# Fitting a Minibinder to a YtkA-like Domain

The surface our binder covers is a patch of strands and loops on a YtkA-like domain-containing protein from Deinococcus. It mixes nonpolar side chains, glycines and charged residues, notably arginines.

Target sequence: MKHLLLFTLLLGASALAHEIVRDGNVGALLHIEPDDDPVVGKVSATWFETRARGGRPITLTNCNCTVSVYAGSVQPHKKPVLTPKLKSEKNRLGVDLVFPAEGAYTLVLSGMPKNGATFNAFRLEWVVRAGGTGGHDH

Starting minibinder, 93 residues: VEELKRLIREIIRIKWENGGTPGQEKVVEFIAEATKEVVDEESAEDFRELLRNPSPSQELQVMMFEIIIEEIALDPEKERLFERLLREFLRRQ

Predicted starting complex, target first:
Amino acid sequence: MKHLLLFTLLLGASALAHEIVRDGNVGALLHIEPDDDPVVGKVSATWFETRARGGRPITLTNCNCTVSVYAGSVQPHKKPVLTPKLKSEKNRLGVDLVFPAEGAYTLVLSGMPKNGATFNAFRLEWVVRAGGTGGHDH
Amino acid sequence: VEELKRLIREIIRIKWENGGTPGQEKVVEFIAEATKEVVDEESAEDFRELLRNPSPSQELQVMMFEIIIEEIALDPEKERLFERLLREFLRRQ
Repeated sequence: MKHLLLFTLLLGASALAHEIVRDGNVGALLHIEPDDDPVVGKVSATWFETRARGGRPITLTNCNCTVSVYAGSVQPHKKPVLTPKLKSEKNRLGVDLVFPAEGAYTLVLSGMPKNGATFNAFRLEWVVRAGGTGGHDH
Repeated sequence: VEELKRLIREIIRIKWENGGTPGQEKVVEFIAEATKEVVDEESAEDFRELLRNPSPSQELQVMMFEIIIEEIALDPEKERLFERLLREFLRRQ
């Protein structure tokens, strides 16, 4: 974390471990502490760096944004296991997650513009795996 | 369009390796003025904003540029002219 501001080529390859996703002119990057390797039952500080065209930040000031967490994949009529409330942190959308069991989860970030913002409504998805004691495999 | 994306990735990499600081004004103004001349002012303003207020993630930064590049590439003449300008910029580095 302290060397995030120094995302130089020396740290660049490891800083690229996060999947970025795109829906139209909205792109976002997901971060989950620690090291994108969440541990079941522990709080995983999570944030989305979400940007519209021109790199303009998407925050709760200009977005009706929500996050939902599904166990496994998203399916019609399936209920999410978590629907926490997002918070704005500087230029990011943040949330604390506690994954209830080992396995894969799908995080869904959805948003609609508000207050005159011009980005298109979007839906972004990431797959995240939560483990027991973690390990050295991130 | 893929060549334009490649050229932009190289420019971002050079800027990133040279300290990664936003606001190297010569680079910002060169790219913005070139974009204004061959594309339009809206795209130039978007490039300027991206270079001055970059994402801390290089990959997200590249994606934001690629969105604009894809719109430029809808016009083959603008694409060709912009490609030539970016090649000239890189040659000077």

All structures and effects here are computed rather than measured, each effect resting on how a predicted interface is rated. Every step makes one or more replacements in the incumbent, the best design so far.

## 1. E17F

Where does E17F belong: stronger binder, weaker binder, or no change?

Prediction: No real change is expected, so the starting design remains the incumbent.

Glu17, in the binder's helix 1, has no steady contact with the target. Phe17 reaches target Phe7, but the pose shifts and binder Pro56 leaves target Glu49. The gain and the loss may cancel.

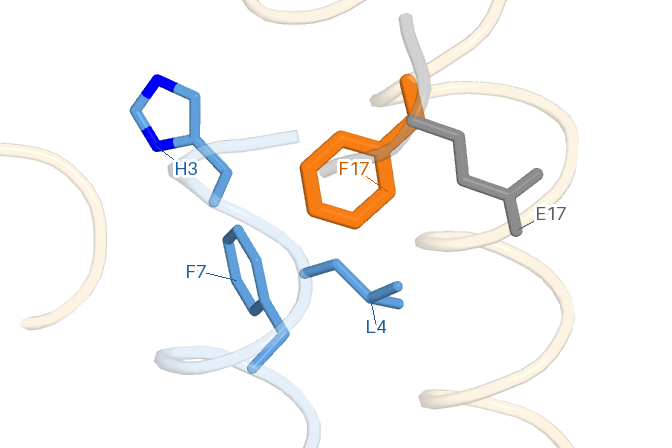
E17F near target His3, Leu4 and Phe7, with the old binder laid onto the new pose, the old side chain gray, the new one orange and target residues blue. Each close-up shows one of several predicted models, with close polar atoms joined by dashes; only those that persist from model to model count as bonds in the text.

## 2. P56S/I68D

Should we expect P56S/I68D to boost binding?

Prediction: Yes, a large boost is expected. Both replacements carry forward.

In a binder loop, Pro56 rests against target Glu49, whereas Ser56 hydrogen-bonds to it. In helix 4, Asp68 keeps isoleucine's contact with target Arg53 and adds a hydrogen bond to the target's Gly54 backbone.

The pose shifts too. Binder Glu42 gains a salt bridge to target Arg56, binder Ser43 and Asp46 lose their bonds to target Arg53, and Asp46 moves from target Gly54 to Gly55. The new hydrogen bonds plausibly help, but this step cannot divide the credit.

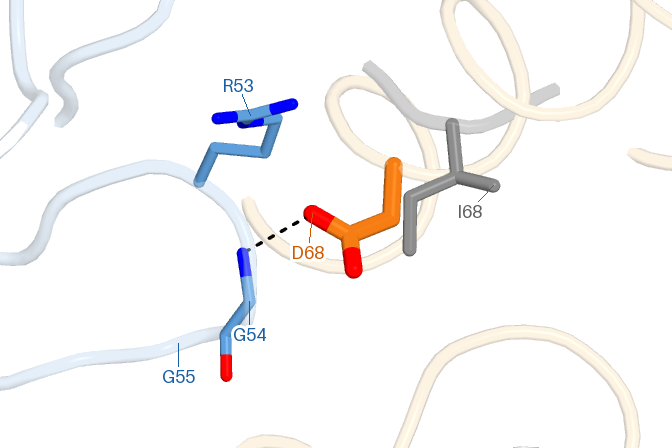
I68D beside target Arg53, Gly54 and Gly55.

## 3. M64Q

Will M64Q let the binder engage the target more strongly?

Prediction: No, far less strongly, as modelled. Met64 stays.

From helix 4, Met64 lies against target Gly27, Arg51 and Ala52. With glutamine, the binder cannot be placed reliably. The side chains are similar in length, so the likely trouble is a polar amide where nonpolar packing is needed.

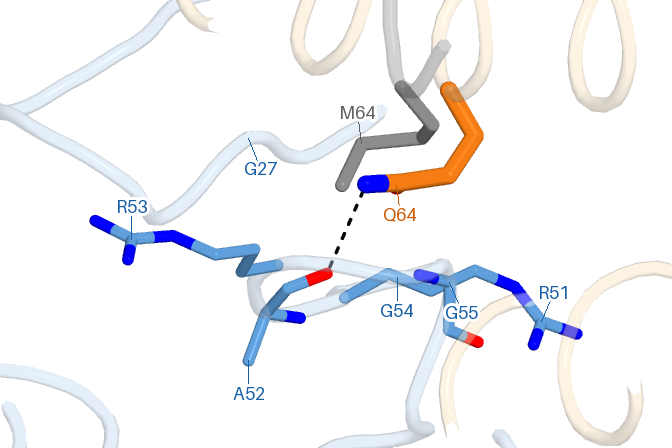
M64Q with target Gly27, Arg51 and Ala52.

## 4. F47Q

Does F47Q raise binding?

Prediction: It doesn't; computed binding is about flat, and we keep Phe47.

Phe47, in helix 3, covers target Gly54 and Gly55, while glutamine only grazes Gly54. Binder Asp46 also loses target Gly55, and binder Asp68 loses target Arg53. Apparently these contacts can go at little cost.

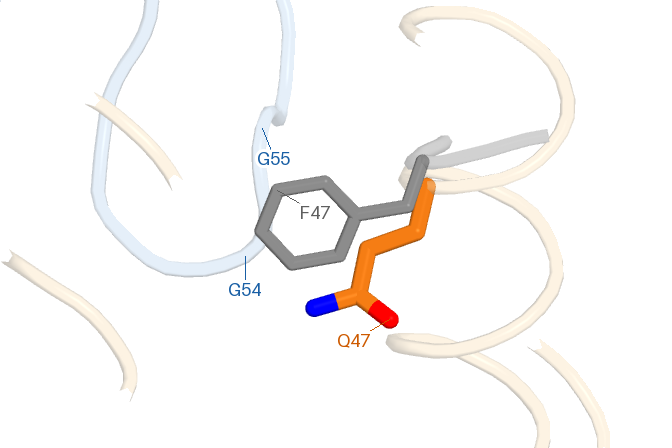
F47Q beside target Gly54 and Gly55.

## 5. F47L/M63Q

Does the F47L/M63Q variant bind the target more tightly than the incumbent?

Prediction: No; predicted binding is far weaker. Neither replacement is kept.

In the incumbent, Phe47 meets target Gly54 and Gly55, and Met63 in helix 4 lies along target Ile20, Val21 and Arg22. The variant has no trustworthy pose. Since position 47 tolerates glutamine, suspicion falls on making position 63 polar, although that change is not isolated.

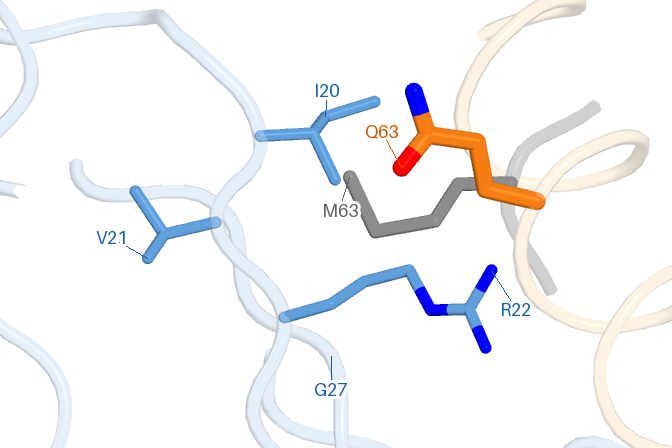
M63Q with target Ile20, Val21, Arg22 and Gly27.

## 6. L50V/L60R

Is L50V/L60R a stronger binder, a weaker binder, or no different?

Prediction: A much weaker binder is expected. The incumbent stands.

Leu50 in helix 3 touches target Arg51, and Leu60 in helix 4 sits on target Ala28, Leu29 and Glu49. The variant's placement is uncertain. Valine has less reach, and arginine brings charge to a partly nonpolar patch; either could be costly.

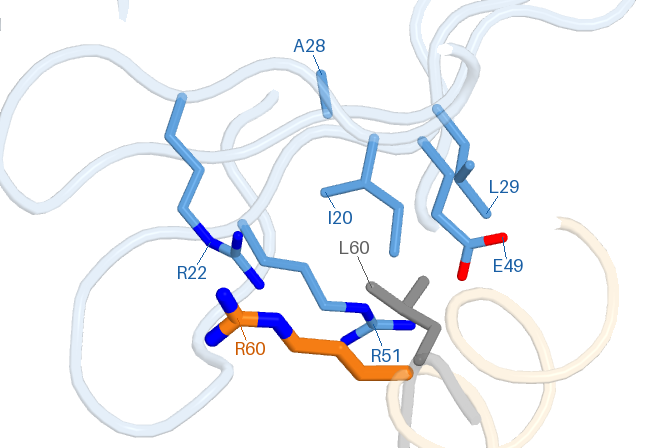
L60R with target Ile20, Ala28, Leu29, Glu49 and Arg51.

## 7. S56K

Should we expect a boost in binding from S56K?

Prediction: No, expect a steep decline. Ser56 stays.

The binder loop gives up its hydrogen bond to target Glu49, and lysine puts a positive charge near target Arg51. Binder Asp46 also loses target Gly55. Repulsion on top of a lost bond is a reasonable explanation.

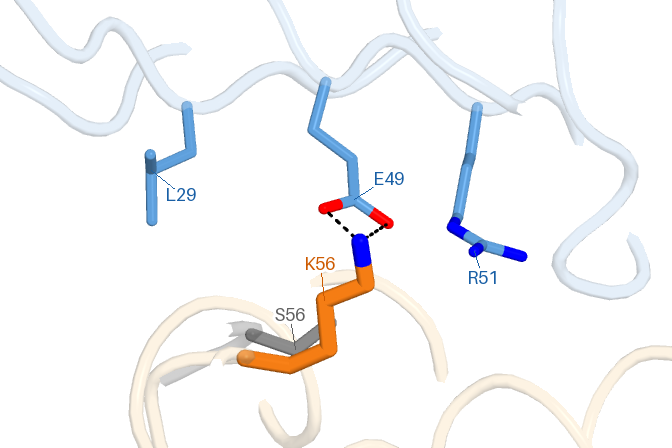
S56K near target Leu29, Glu49 and Arg51.

## 8. D46W

Will D46W make the binder hold the target more strongly?

Prediction: Yes, more strongly, as computed. Trp46 joins the incumbent.

Asp46, in helix 3, contacts target Gly55, Arg56 and Pro57, with a salt bridge to Arg56. Tryptophan gives up that bridge but covers the same residues, and binder Glu59 gains contact with target Ile20. A broad ring probably fits this glycine- and proline-containing stretch well enough to outweigh the lost charge pair.

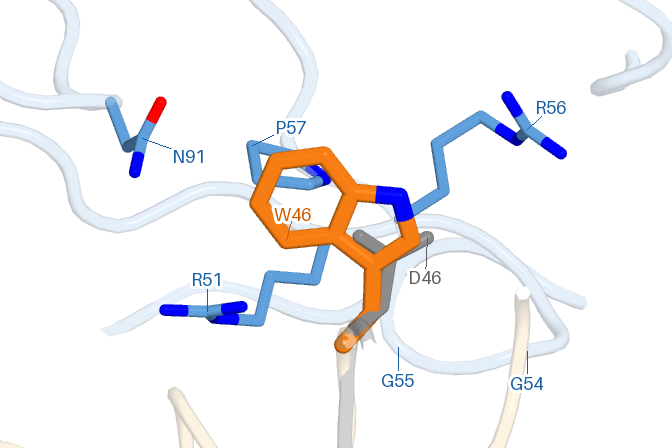
D46W with target Gly55, Arg56, Pro57 and Asn91.

## 9. S57N/L60R

Does S57N/L60R raise binding?

Prediction: It doesn't; it sharply lowers predicted binding. Both replacements are dropped.

The binder's loop residue Ser57 only brushes target Ile20 and Leu29, while Leu60 is seated on target Ala28, Leu29 and Glu49. No dependable pose emerges for the variant. Arg60 is shared with step 6, making it the likelier cause, though neither step tests it alone.

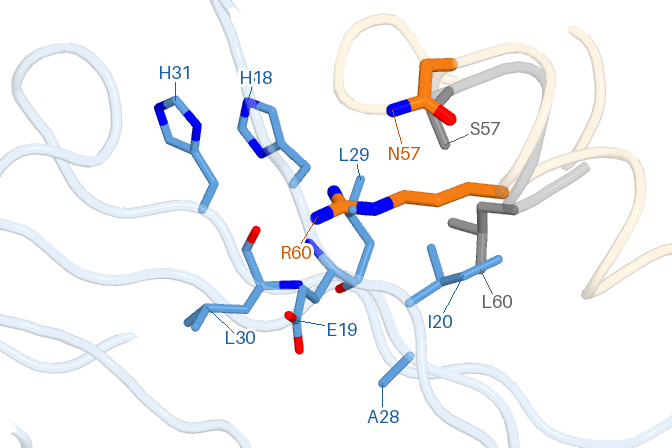
S57N/L60R laid onto the earlier design's pose, near target Ile20, Ala28, Leu29 and His31.

## 10. N53S/E59Y

Does N53S/E59Y bind more tightly than the incumbent?

Prediction: No, modelled binding is essentially unchanged, and the incumbent remains.

Binder Asn53, in a loop, hydrogen-bonds to target Glu49; serine makes no lasting contact. In helix 4, Tyr59 leans on target Ile20 as Glu59 does. Either both changes matter little or they offset each other.

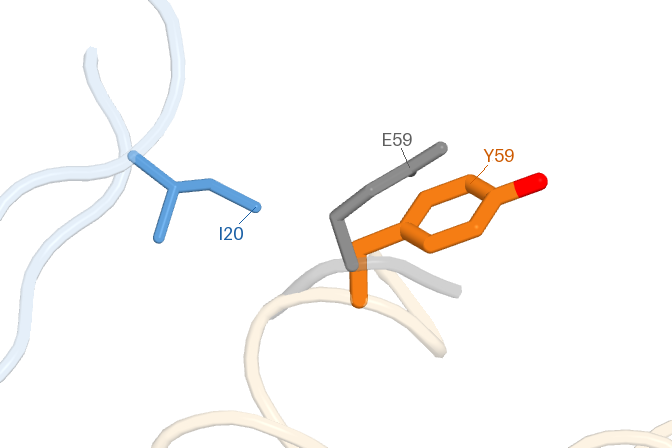
E59Y beside target Ile20.

## 11. I67K

How would you sort I67K: stronger binder, weaker binder, or no change?

Prediction: A far weaker binder, as computed. Ile67 stays.

Ile67, in helix 4, nestles against target Arg22, Asn25 and Arg53. The lysine variant gives no reliable pose to inspect, but a positive charge between arginines would presumably be repelled.

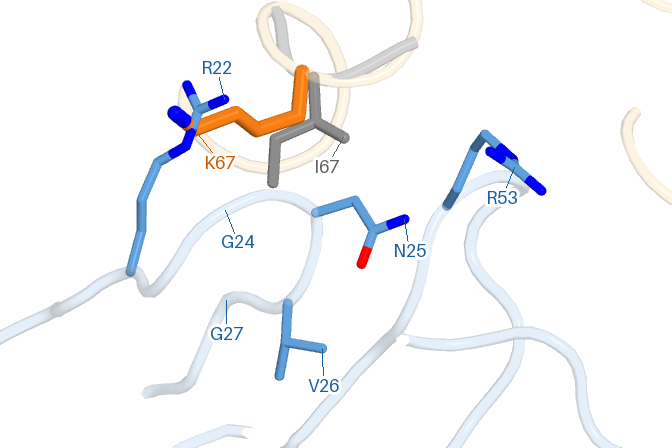
I67K laid onto the earlier design's pose, near target Arg22, Asn25 and Arg53.

## 12. W46N/D68L

Is W46N/D68L likely to boost binding?

Prediction: No, expect a decline. We keep Trp46 and Asp68.

Binder Asn46 retains target Gly55 and hydrogen-bonds to the Gly54 backbone, but lacks tryptophan's contacts with Arg56 and Pro57. Binder Leu68 loses aspartate's hold on target Arg53 and Gly54. Packing also disappears between binder Glu42 and target Arg56, and between binder Met64 and target Ala52. This step alone cannot assign the cost.

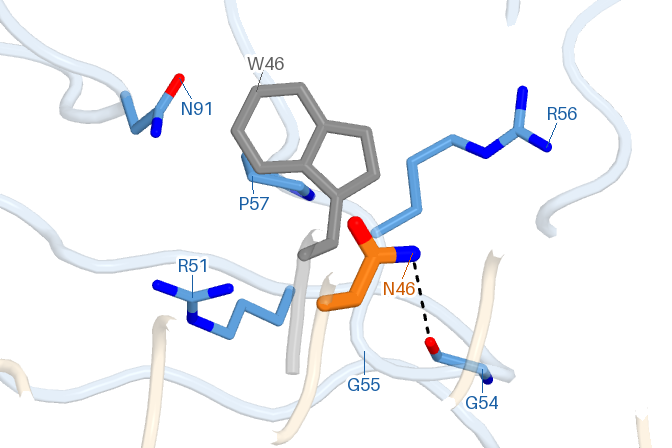
W46N with target Gly54, Gly55, Arg56 and Pro57.

## 13. L60N

Will the binder engage the target more strongly with L60N?

Prediction: No, it is expected to engage far less strongly. Asn60 is not adopted.

Here position 60 changes alone. Leucine rests on target Ala28, Leu29 and Glu49, whereas asparagine leaves the whole pose in doubt. The side chains are close in size, which suggests that these strands need a nonpolar partner.

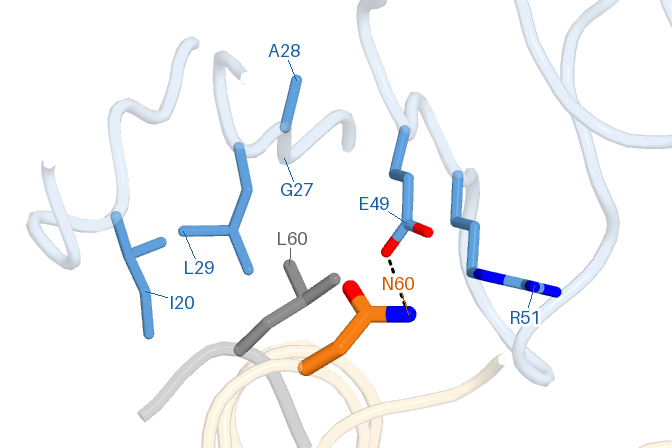
L60N with target Ala28, Leu29 and Glu49.

## 14. W46M

Can you say whether W46M raises binding?

Prediction: It doesn't; computed binding falls a long way. Trp46 stays.

Methionine keeps target Gly55 and Arg56 but misses Pro57. Binder Ser43 also loses target Gly54, and binder Ile67 loses target Arg53. A flexible chain may offer neither the ring's broad face nor the polar bonds that aspartate and asparagine make here.

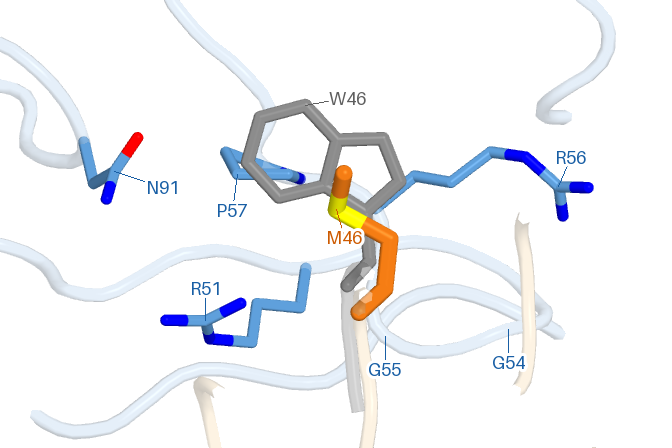
W46M beside target Gly55, Arg56 and Pro57.

## 15. S56R

Compared with the incumbent, does S56R bind the target more tightly?

Prediction: No; predicted binding is much weaker. Ser56 remains.

Arginine in the binder loop exchanges serine's hydrogen bond for packing and a salt bridge with target Glu49. Yet it also approaches target Arg51, and binder Leu60 loses target Ala28. As with lysine, the neighboring positive charge seems to dominate, even with a salt bridge in place.

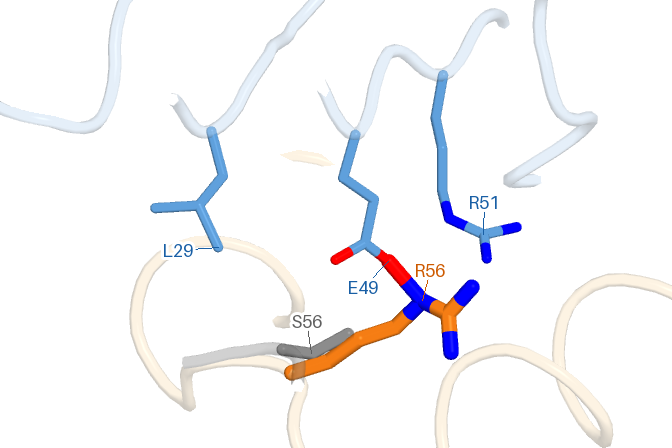
S56R near target Leu29, Glu49 and Arg51.

## 16. L50G

Which bin takes L50G: stronger binder, weaker binder, or no change?

Prediction: A much weaker binder, as modelled. We keep Leu50.

Leucine reaches from helix 3 to target Arg51, which glycine scarcely contacts. Binder Leu60 picks up target Ile20, evidently without compensating. The lost packing probably matters, and glycine may also loosen the helix.

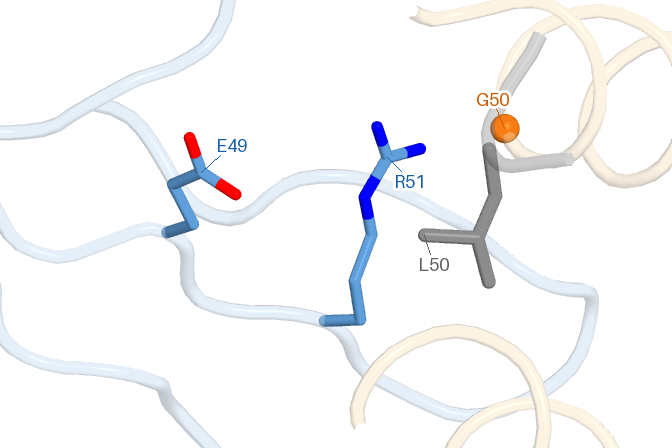
L50G with target Glu49 and Arg51.

## 17. L50Y

Should we expect L50Y to boost binding?

Prediction: No, a decline is expected. Leu50 stays again.

Tyrosine keeps target Arg51 and adds Gly55, but binder Glu42, Ser43 and Trp46 lose their packing against target Arg56, Gly54 and Gly55, respectively. The larger side chain seems to unseat its neighbors along helix 3.

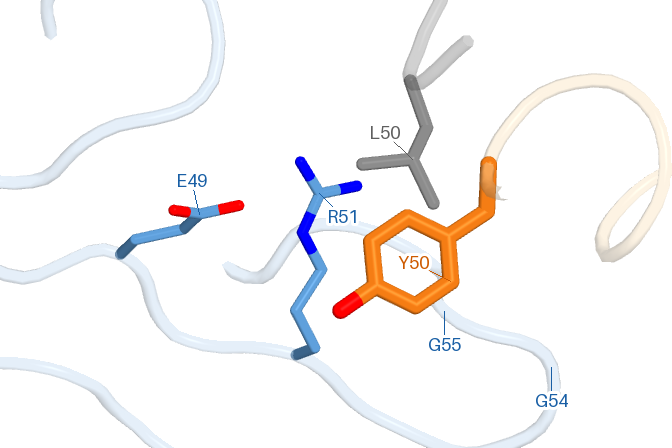
L50Y with target Arg51, Gly54 and Gly55.

## 18. D68L

Will D68L alone let the binder engage more strongly?

Prediction: No, less strongly, as computed. Asp68 is retained.

Leucine merely skims target Gly54, giving up aspartate's backbone hydrogen bond there and its contact with target Arg53. Binder Glu42 and Met64 lose the same packing as in step 12, so D68L could account for much of that decline. The result also supports a role for Asp68 in step 2.

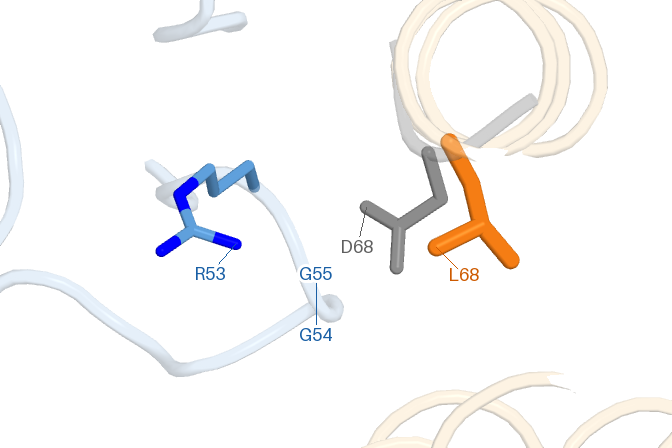
D68L beside target Arg53, Gly54 and Gly55.

## 19. L60F

Does the L60F variant bind the target more tightly than the incumbent?

Prediction: Yes, it is predicted to bind more tightly. Phe60 is kept.

Phenylalanine preserves leucine's contacts with target Ala28, Leu29 and Glu49 and extends to Ile20, Gly27 and Arg51. Binder Glu59 loses target Ile20, and binder Met64 loses target Ala52. The wider nonpolar face probably covers the strands more fully, including the space glycine leaves open.

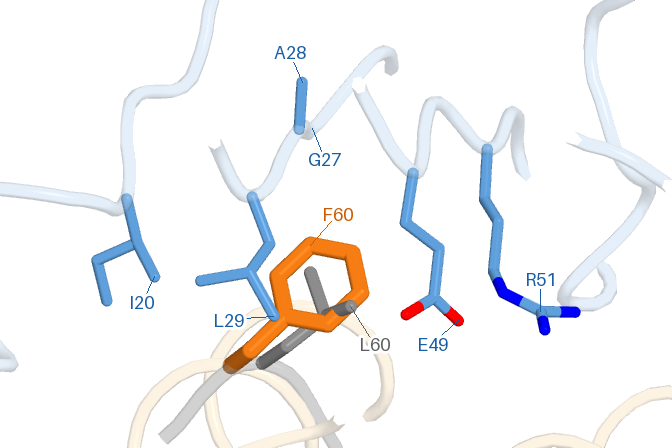
L60F with target Ile20, Gly27, Ala28, Leu29, Glu49 and Arg51.

## What does this target want?

The best design overall carries D46W/P56S/L60F/I68D and is predicted to bind far better than the start.

Final sequence: VEELKRLIREIIRIKWENGGTPGQEKVVEFIAEATKEVVDEESAEWFRELLRNPSSSQEFQVMMFEIDIEEIALDPEKERLFERLLREFLRRQ

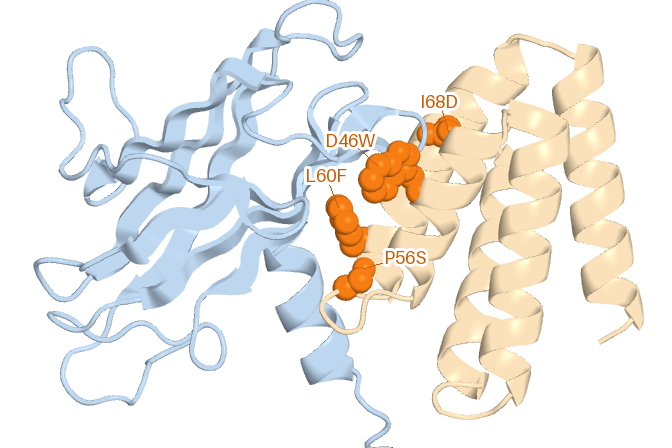
The whole final complex, with the target pale blue, the binder pale orange and side chains that differ from the start as orange spheres.

The predictions favor a nonpolar face on binder helix 4 against the target's strands: aromatic Phe60, supported by Met64, Ile67 and probably Met63. On binder helix 3, they favor Trp46 across target Gly55, Arg56 and Pro57, and medium-sized Leu50 against target Arg51.

Around that core, they favor small polar residues. Binder Asp68 hydrogen-bonds to the target's Gly54 backbone. Serine suits binder position 56, although its benefit over proline is never isolated and its bond to target Glu49 is not among the final contacts. Binder Glu42, Glu49 and Glu70 pair with target Arg56, Arg51 and Arg22, respectively, but no step tests them. Binder positions 17, 47, 53 and 59 appear more forgiving.

The predictions disfavor positive charge at binder positions 56 and 67, close to the target's arginines, and polar side chains at 60, 64 and probably 63. They also argue against methionine at 46, leucine at 68, and either removing the side chain at 50 or enlarging it to tyrosine.